# Side-chain swaps in a minibinder against a Clostridium DUF3885 protein

Target, a DUF3885 domain-containing protein from Clostridium: MVNTISDILNDFKIYPIIWKNNKYTLCLNLSKDIDYEKTSDPIYIDTVNKRCIETFKEIFDDKDEIMFIANTYSDDFVYDFVKIKSYIRNKNALKTLNLISKNIEIENEVIEIKHYYLKCKVNDLSYNKLIRHLTEQDLGKNYKGLADYYIVKLNEKIVFRYCLDEYIDIVFDNADNMNEYKSRFLNYYEEQ

Starting binder: MTKDEMLLMKIKLLQMQSATARELEAVENSDDDDDDDEKKARIDELKSILAIIASMLRAIRKQ

Folding the sequences together gives this model.
């Protein structure tokens, strides 16, 4: 079995994600049963962050090997690198950062898609900081971490992605693995 | 709207979001303090644009 970046991007349709196209996806609503009219309340953000981190820890252990993927929409490598660097604690892992660019044609427009990626261990990723930035960005309070981030558990081929509106997608390569994890997340699971 | 049209719109909104966020960061980190009211007004304008883009991206997600 080959775990190349190209295999991961193709198998999980990571470029530019249309999440409805992945067959084995759990969509979790992290704001379930919270009064959404109180989104300016710090308790709301703290609750969503706590739920996201708990979900992440149900999937990932500190020593798990991961692929960290960032899709960016700027033309500035230095700007993109500074953002990605801010989430990676391990300088040796950061030195392995690579970029794949592809051009696709959509509606007679040519669009460049950029994927930055590196392999590291979960403990090398500042996921608490990343998740906090993503929830703050979603609520309009911070834009420093702006990119699409995907975290791939390599040994099980599970993809974790924070979406808009306090949702996360967890994508699997088979139904059995998805159904095993689904029972852990019934409180937040939403039928699609 | 077709699946490809929605994908293109999403990409364009993400590109606009990235460019606007980068400009906001540049203005916030600017050493030019000649007019604090002008700088604050530009920051508020950029944040308002980002909020509109986020709202449009949310609308696409719900479709």
């Amino acid at each position: 079995m080959v775990n190349t970046i190209s295999d991961i991007l193709n198998d999980f349709k990571i470029y530019p994600i249309i999440w409805k196209n992945n067959k084995y996806t759990l969509c979790l609503n992290l704001s379930k049963d919270i009064d959404y009219e109180k989104t300016s309340d710090p308790i709301y953000i703290d609750t969503v962050n706590k739920r996201c981190i708990e979900t992440f820890k149900e999937i990932f252990d500190d020593k798990d090997e991961i692929m960290f993927i960032a899709n960016t929409y700027s033309d500035d490598f230095v700007y993109d690198f500074v953002k990605i660097k801010s989430y990676i604690r391990n300088k040796n892992a950061l030195k392995t950062l690579n970029l794949i660019s592809k051009n696709i044609e959509i509606e007679n427009e040519v669009i460049e898609i950029k994927h930055y990626y590196l392999k590291c261990k979960v403990n090398d990723l500042s996921y608490n900081k990343l998740i906090r930035h993503l929830t703050e960005q979603d609520l309009g309070k911070n834009y420093k971490g702006l990119a699409d981030y995907y975290i791939v558990k390599l040994n099980e081929k599970i993809v974790f992605r924070y979406c808009l509106d306090e949702y996360i997608d967890i994508v699997f390569d088979n139904a059995d693995n998805m159904n095993e994890y689904k029972s852990r997340f019934l409180n937040y699971y939403e039928e699609q | 709207m077709t699946k490809d049209e929605m994908l293109l719109m999403k990409i364009k909104l993400l590109q606009m979001q990235s460019a606007t966020a980068r400009e906001l960061e540049a203005v916030e980190n600017s050493d030019d303090d000649d007019d604090d009211d002008e700088k604050k007004a530009r920051i508020d304008e950029l944040k308002s644009i980002l909020a509109i883009i986020a709202s449009m991206l949310r609308a696409i997600r719900k479709q």

All structures and binding effects here were predicted by computation, not measured in experiments.

Round 1. With asparagine in place of Asp4 and isoleucine in place of Leu7, both in the binder's first helix, affinity was predicted to hold steady. Asn4 still lay against target Ile106 and Glu107, without aspartate's like-charge clash. Ile7 kept target Ile106 but lost Ile18. The starting design remained the parent.

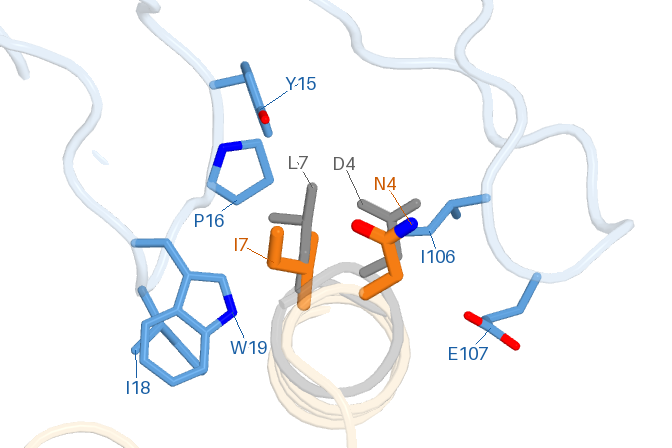
Asn4 and Ile7 near target Ile18, Ile106 and Glu107, with old side chains gray, new ones orange and target residues blue. In every panel, a dashed line is a polar contact in that particular model; only those that persist from model to model count as bonds in the text.

Round 2. The variant with threonine in place of Ser18 and lysine in place of Arg22, further along that helix, had increased predicted affinity. Thr18 kept target Tyr73 and added Ser74, perhaps through its extra methyl group. Lys22 preserved arginine's salt bridge to target Asp76 and its contact with Tyr79. The pair shared the credit, and this became the parent.

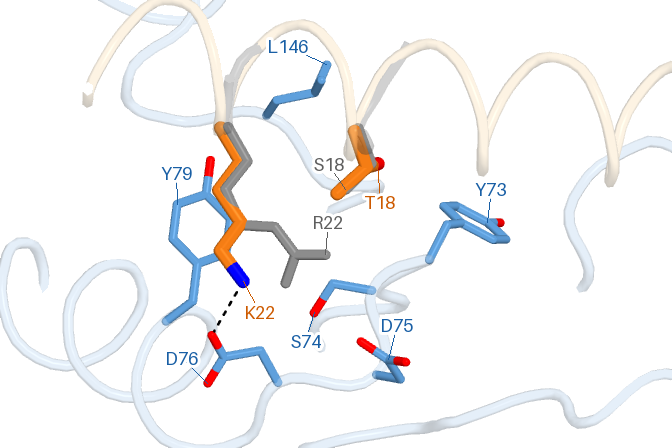
Thr18 and Lys22 near target Tyr73, Ser74, Asp76 and Tyr79.

Round 3. Proline in place of Lys22, with isoleucine in place of second-helix Leu57, was predicted to underperform the parent badly. No reliable bound arrangement emerged. Lys22 had paired with target Asp76, whereas Leu57 only grazed target Leu164. Proline carries no charge and disrupts helices, making it the likelier cause. Both swaps were dropped.

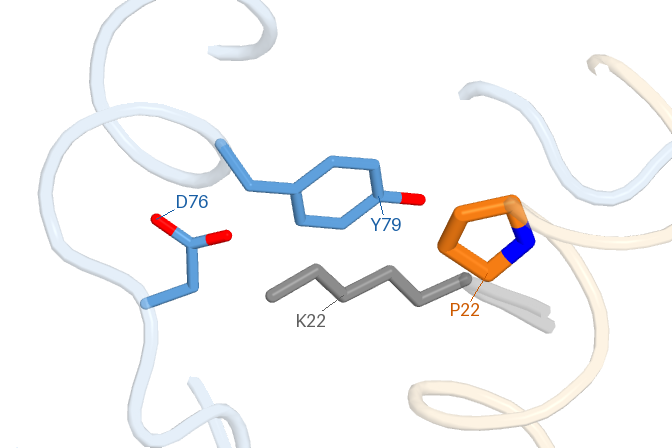
Proline in place of Lys22, with target Asp76 and Tyr79.

Round 4. When the binder carried proline in place of Lys10 and aspartate in place of Arg58, its predicted affinity fell. From the second helix, Arg58 had formed salt bridges with target Asp138 and Asp165; Asp58 instead set a negative charge beside Asp165. Pro10 removed a like charge near target Arg161 but made no lasting contact and may have strained the first helix. The parent stayed.

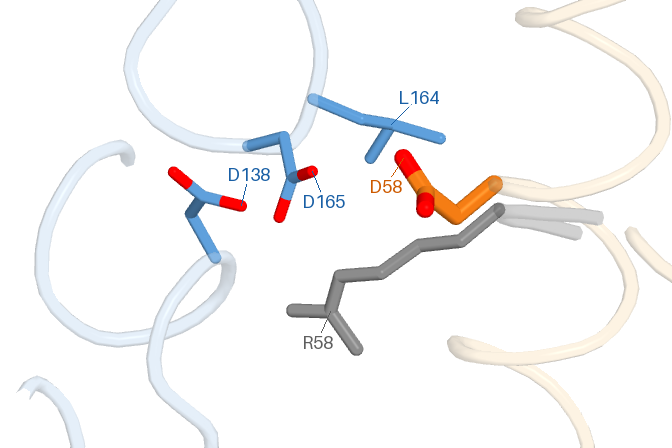
Aspartate in place of Arg58, with target Asp138, Leu164 and Asp165.

Round 5. Modelled affinity decreased for the variant with methionine in place of Ile11 and phenylalanine in place of Lys12, both in the first helix. Met11 kept target Ile111 and also reached Pro16 and Tyr73. Phe12, however, gave up the salt bridge to target Glu109 and found no stable partner, which may have outweighed those gains. Neither swap was kept.

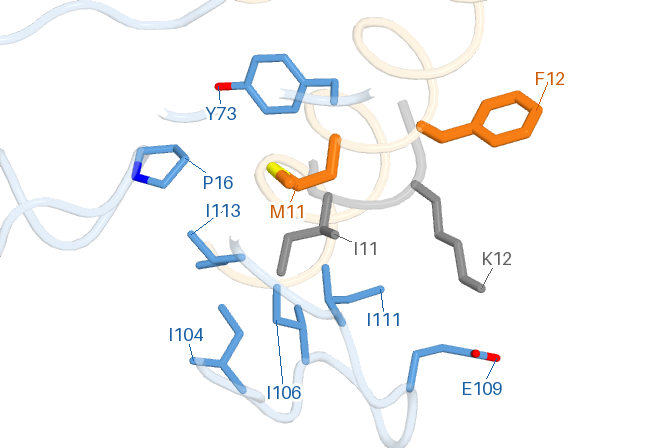
Met11 and Phe12 near target Pro16, Tyr73, Glu109 and Ile111.

Round 6. Aspartate in place of first-helix Glu5, with valine in place of Lys12, was predicted to fall short of the parent. The shorter Asp5 stopped resting on target Glu107 but stayed near its like charge. Val12 could not pair with target Glu109. Both variants lacking that bridge had now fared worse, suggesting that it mattered, and the parent was retained.

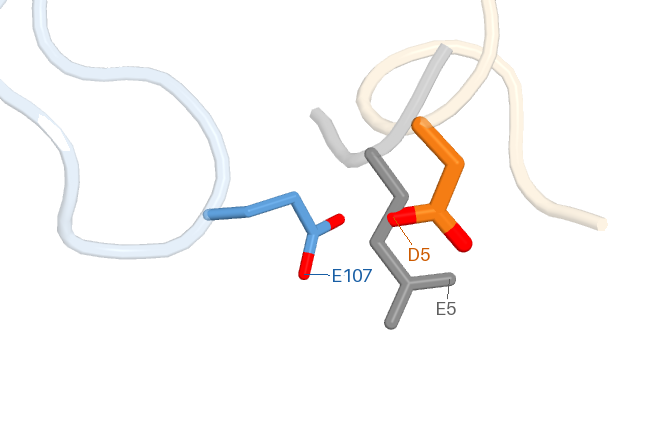
Aspartate in place of Glu5, with target Glu107.

Round 7. Given arginine in place of Lys22 and arginine in place of Leu57, the binder was expected to lose affinity. Arg22 bridged to target Asp75 as well as Asp76, and Arg57 lay more fully against target Leu164. These contacts did not explain the decline, although a charged group may suit a leucine neighbor poorly. The swaps were discarded.

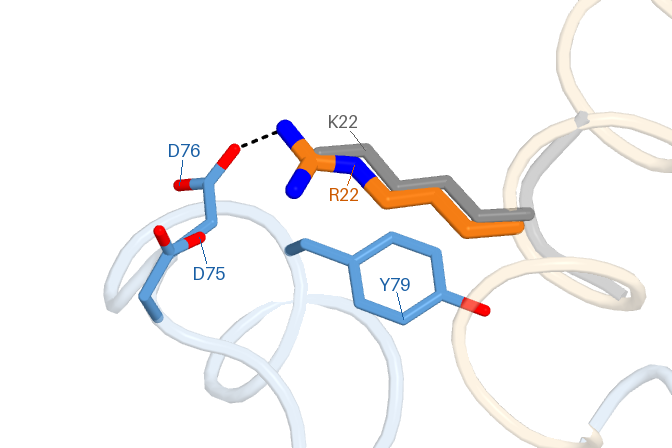
Arginine in place of Lys22, with target Asp75, Asp76 and Tyr79.

Round 8. Predicted affinity increased for the variant with leucine in place of Ala54, in the second helix. Alanine had made no consistent contact, while leucine brushed target residues Gln137 to Gly140, Tyr143 and Leu164. Although each touch was light, the larger nonpolar side chain probably filled spare room. This swap earned the gain alone and gave the new parent.

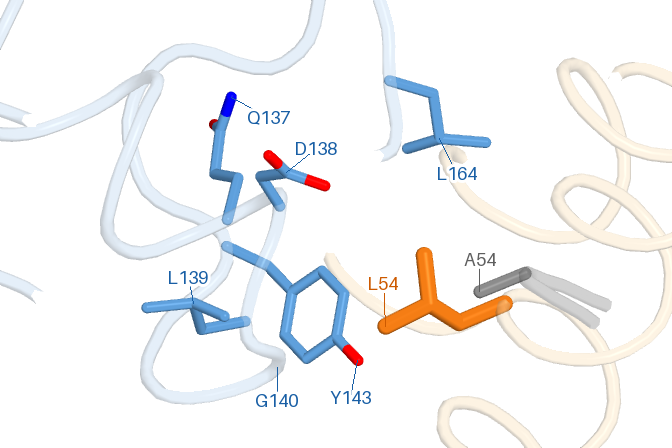
Leucine in place of Ala54, with target Gln137 to Gly140, Tyr143 and Leu164.

Round 9. Phenylalanine in place of Leu8, with valine in place of Arg61, roughly matched the parent in the predictions. In the first helix, Phe8 added target Ile106 to leucine's partners, Glu107, Glu109 and Ile111. Late in the second, Val61 only skimmed target Leu164, losing arginine's hydrogen bond to that backbone and its contacts with Asp165 and Tyr167. Gain and loss may have cancelled, and the parent stayed.

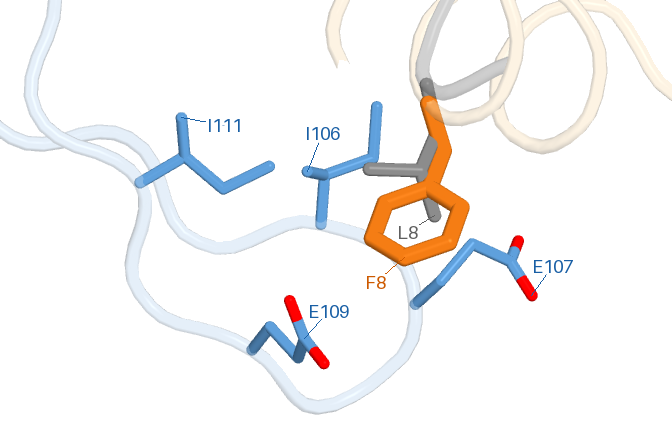
Phenylalanine in place of Leu8, with target Ile106, Glu107, Glu109 and Ile111.

Round 10. Once the binder had lysine in place of Leu7 and proline in place of Leu57, its predicted affinity fell sharply. The complex could not be modelled with confidence. Leu7 had sat against nonpolar target Pro16, Ile17 and Ile106, a poor setting for a charge, and Pro57 may have broken the second helix. Either could have been responsible, and both were dropped.

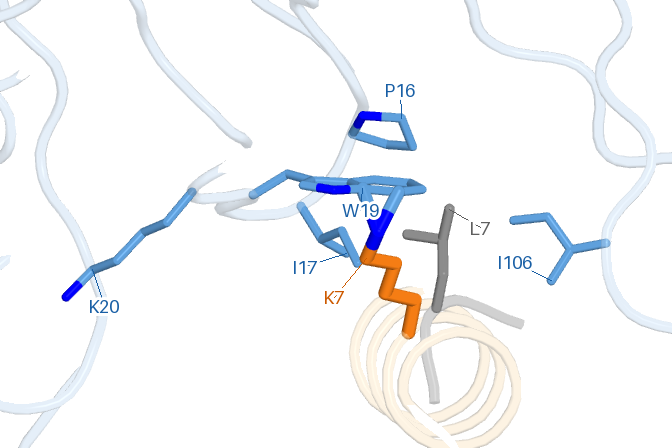
Lysine in place of Leu7, with target Pro16, Ile17 and Ile106.

Round 11. The variant with phenylalanine in place of first-helix Leu14 and valine in place of Leu54 showed a large decrease in computed affinity. Phe14 kept target Tyr73 and added Ile17, while the shorter Val54 no longer reached target Leu139, Tyr143 or Leu164. Reopened space or a crowding ring might have contributed, but the contacts hardly explained so large a loss. The parent was unchanged.

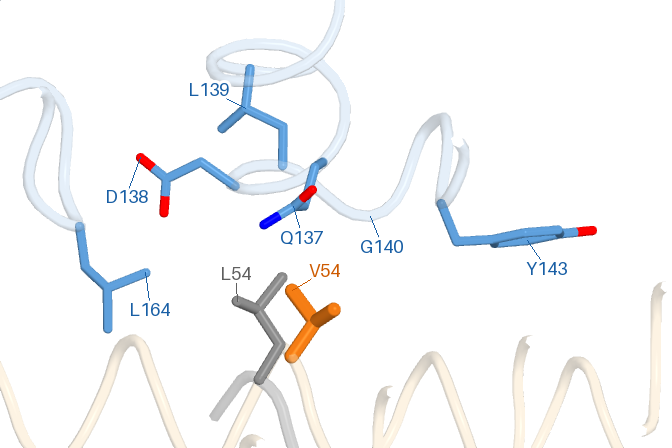
Valine in place of Leu54, with target Gln137 to Gly140, Tyr143 and Leu164.

Round 12. Glutamine in place of Glu5 was predicted to stand about level with the parent. Gln5 still touched target Glu107, now without a like charge, so that repulsion apparently cost little. The swap was not carried forward.

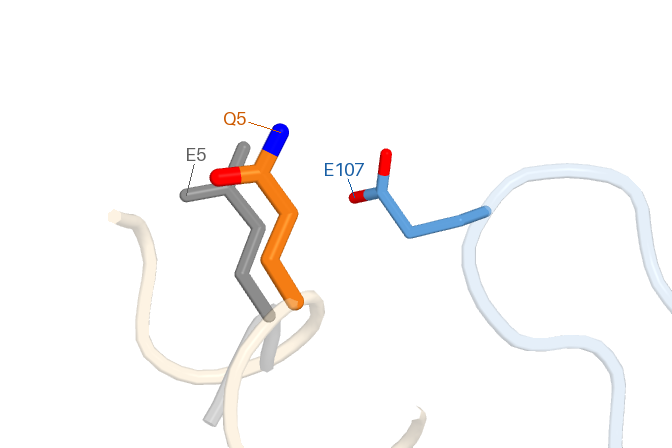
Glutamine in place of Glu5, with target Glu107.

Round 13. With tyrosine in place of Leu7 and leucine in place of Arg61, the binder was expected to hold its affinity. Tyr7 exchanged target Pro16, Ile17 and Ile106 for Trp19, and Leu61 kept only target Leu164. As in round 9, Arg61 seemed replaceable, although the accompanying swap could have masked a cost. The parent stayed.

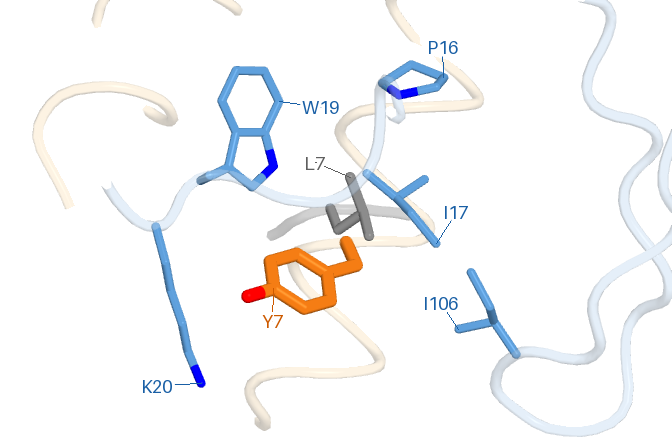
Tyrosine in place of Leu7, with target Pro16, Ile17, Trp19 and Ile106.

Round 14. Modelled affinity increased in the variant with threonine in place of Lys10 and glutamate in place of second-helix Ala51. Thr10 removed the like charge near target Arg161 and settled against Pro16 and Ile17. Glu51 hydrogen-bonded to target Tyr143, which alanine had only grazed. Binder Met6, Leu7 and Ile11 also gained contacts, while Arg61 lost some. Either swap could have helped, and both entered the parent.

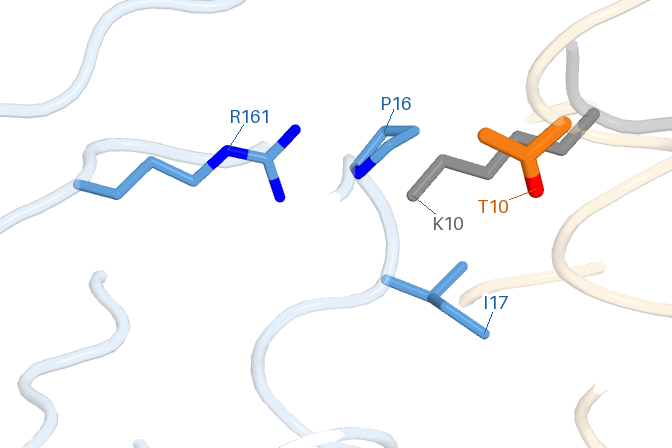
Threonine in place of Lys10, with target Pro16, Ile17 and Arg161.

Round 15. Threonine in place of Leu50, with isoleucine in place of Leu54, came out about even with the parent in predicted affinity. Both sat in the second helix, where Thr50 preserved contact with target Tyr143. Ile54 kept light contact with target Gln137 and Asp138, trading Gly140 and Tyr143 for Leu146 and Leu164. Being leucine's size, it plausibly filled similar space. Neither was adopted.

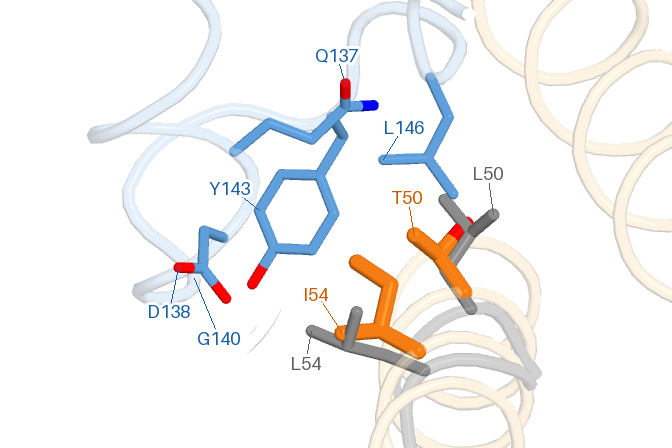
Thr50 and Ile54 near target Gln137, Asp138, Tyr143 and Leu146.

Round 16. When the binder carried proline in place of Leu7, its predicted affinity fell. Leucine had lain against target Tyr15, Pro16, Ile17 and Ile106, whereas proline only skimmed Ile106 and Glu107. Binder Lys3 and Asp4 also lost contacts, suggesting a disturbed start to the helix. The swap was dropped.

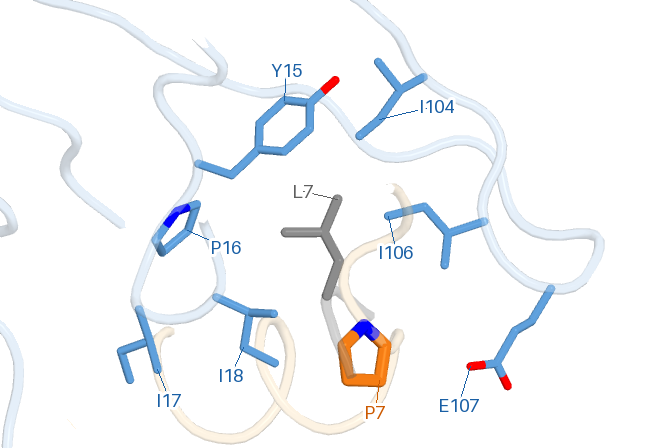
Proline in place of Leu7, with target Tyr15, Pro16, Ile17, Ile106 and Glu107.

The best design came from round 14 and carried Thr10, Thr18, Lys22, Glu51 and Leu54. It had a confidently modelled interface and was predicted to bind far better than the start.

Final binder: MTKDEMLLMTIKLLQMQTATAKELEAVENSDDDDDDDEKKARIDELKSILEIILSMLRAIRKQ

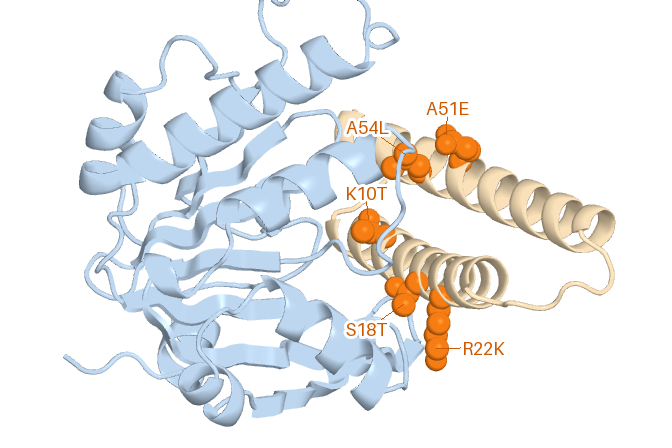
The final complex, with the target pale blue, the binder pale orange and side chains differing from the start as orange spheres.

Along the binder's first helix, the predictions favored nonpolar side chains at 7, 8, 11 and 14, facing target Pro16, Ile17, Tyr73, Ile106 and Ile111. Isoleucine or tyrosine at 7 and phenylalanine at 8 appeared tolerable. Threonine suited 10 and 18, and lysine suited 12 and 22, opposite target Glu109 and Asp76.

Along the second helix, they favored a leucine-sized nonpolar residue at 54, glutamate at 51 to hydrogen-bond with target Tyr143, and arginine at 58 beside target Asp138 and Asp165. They disfavored proline in either helix, and variants with a charge at 7 or 57, an acid at 58, no lysine at 12, or phenylalanine at 14 together with valine at 54. Most of these preferences came from paired swaps; the clearest single-swap evidence was for leucine at 54 and against proline at 7.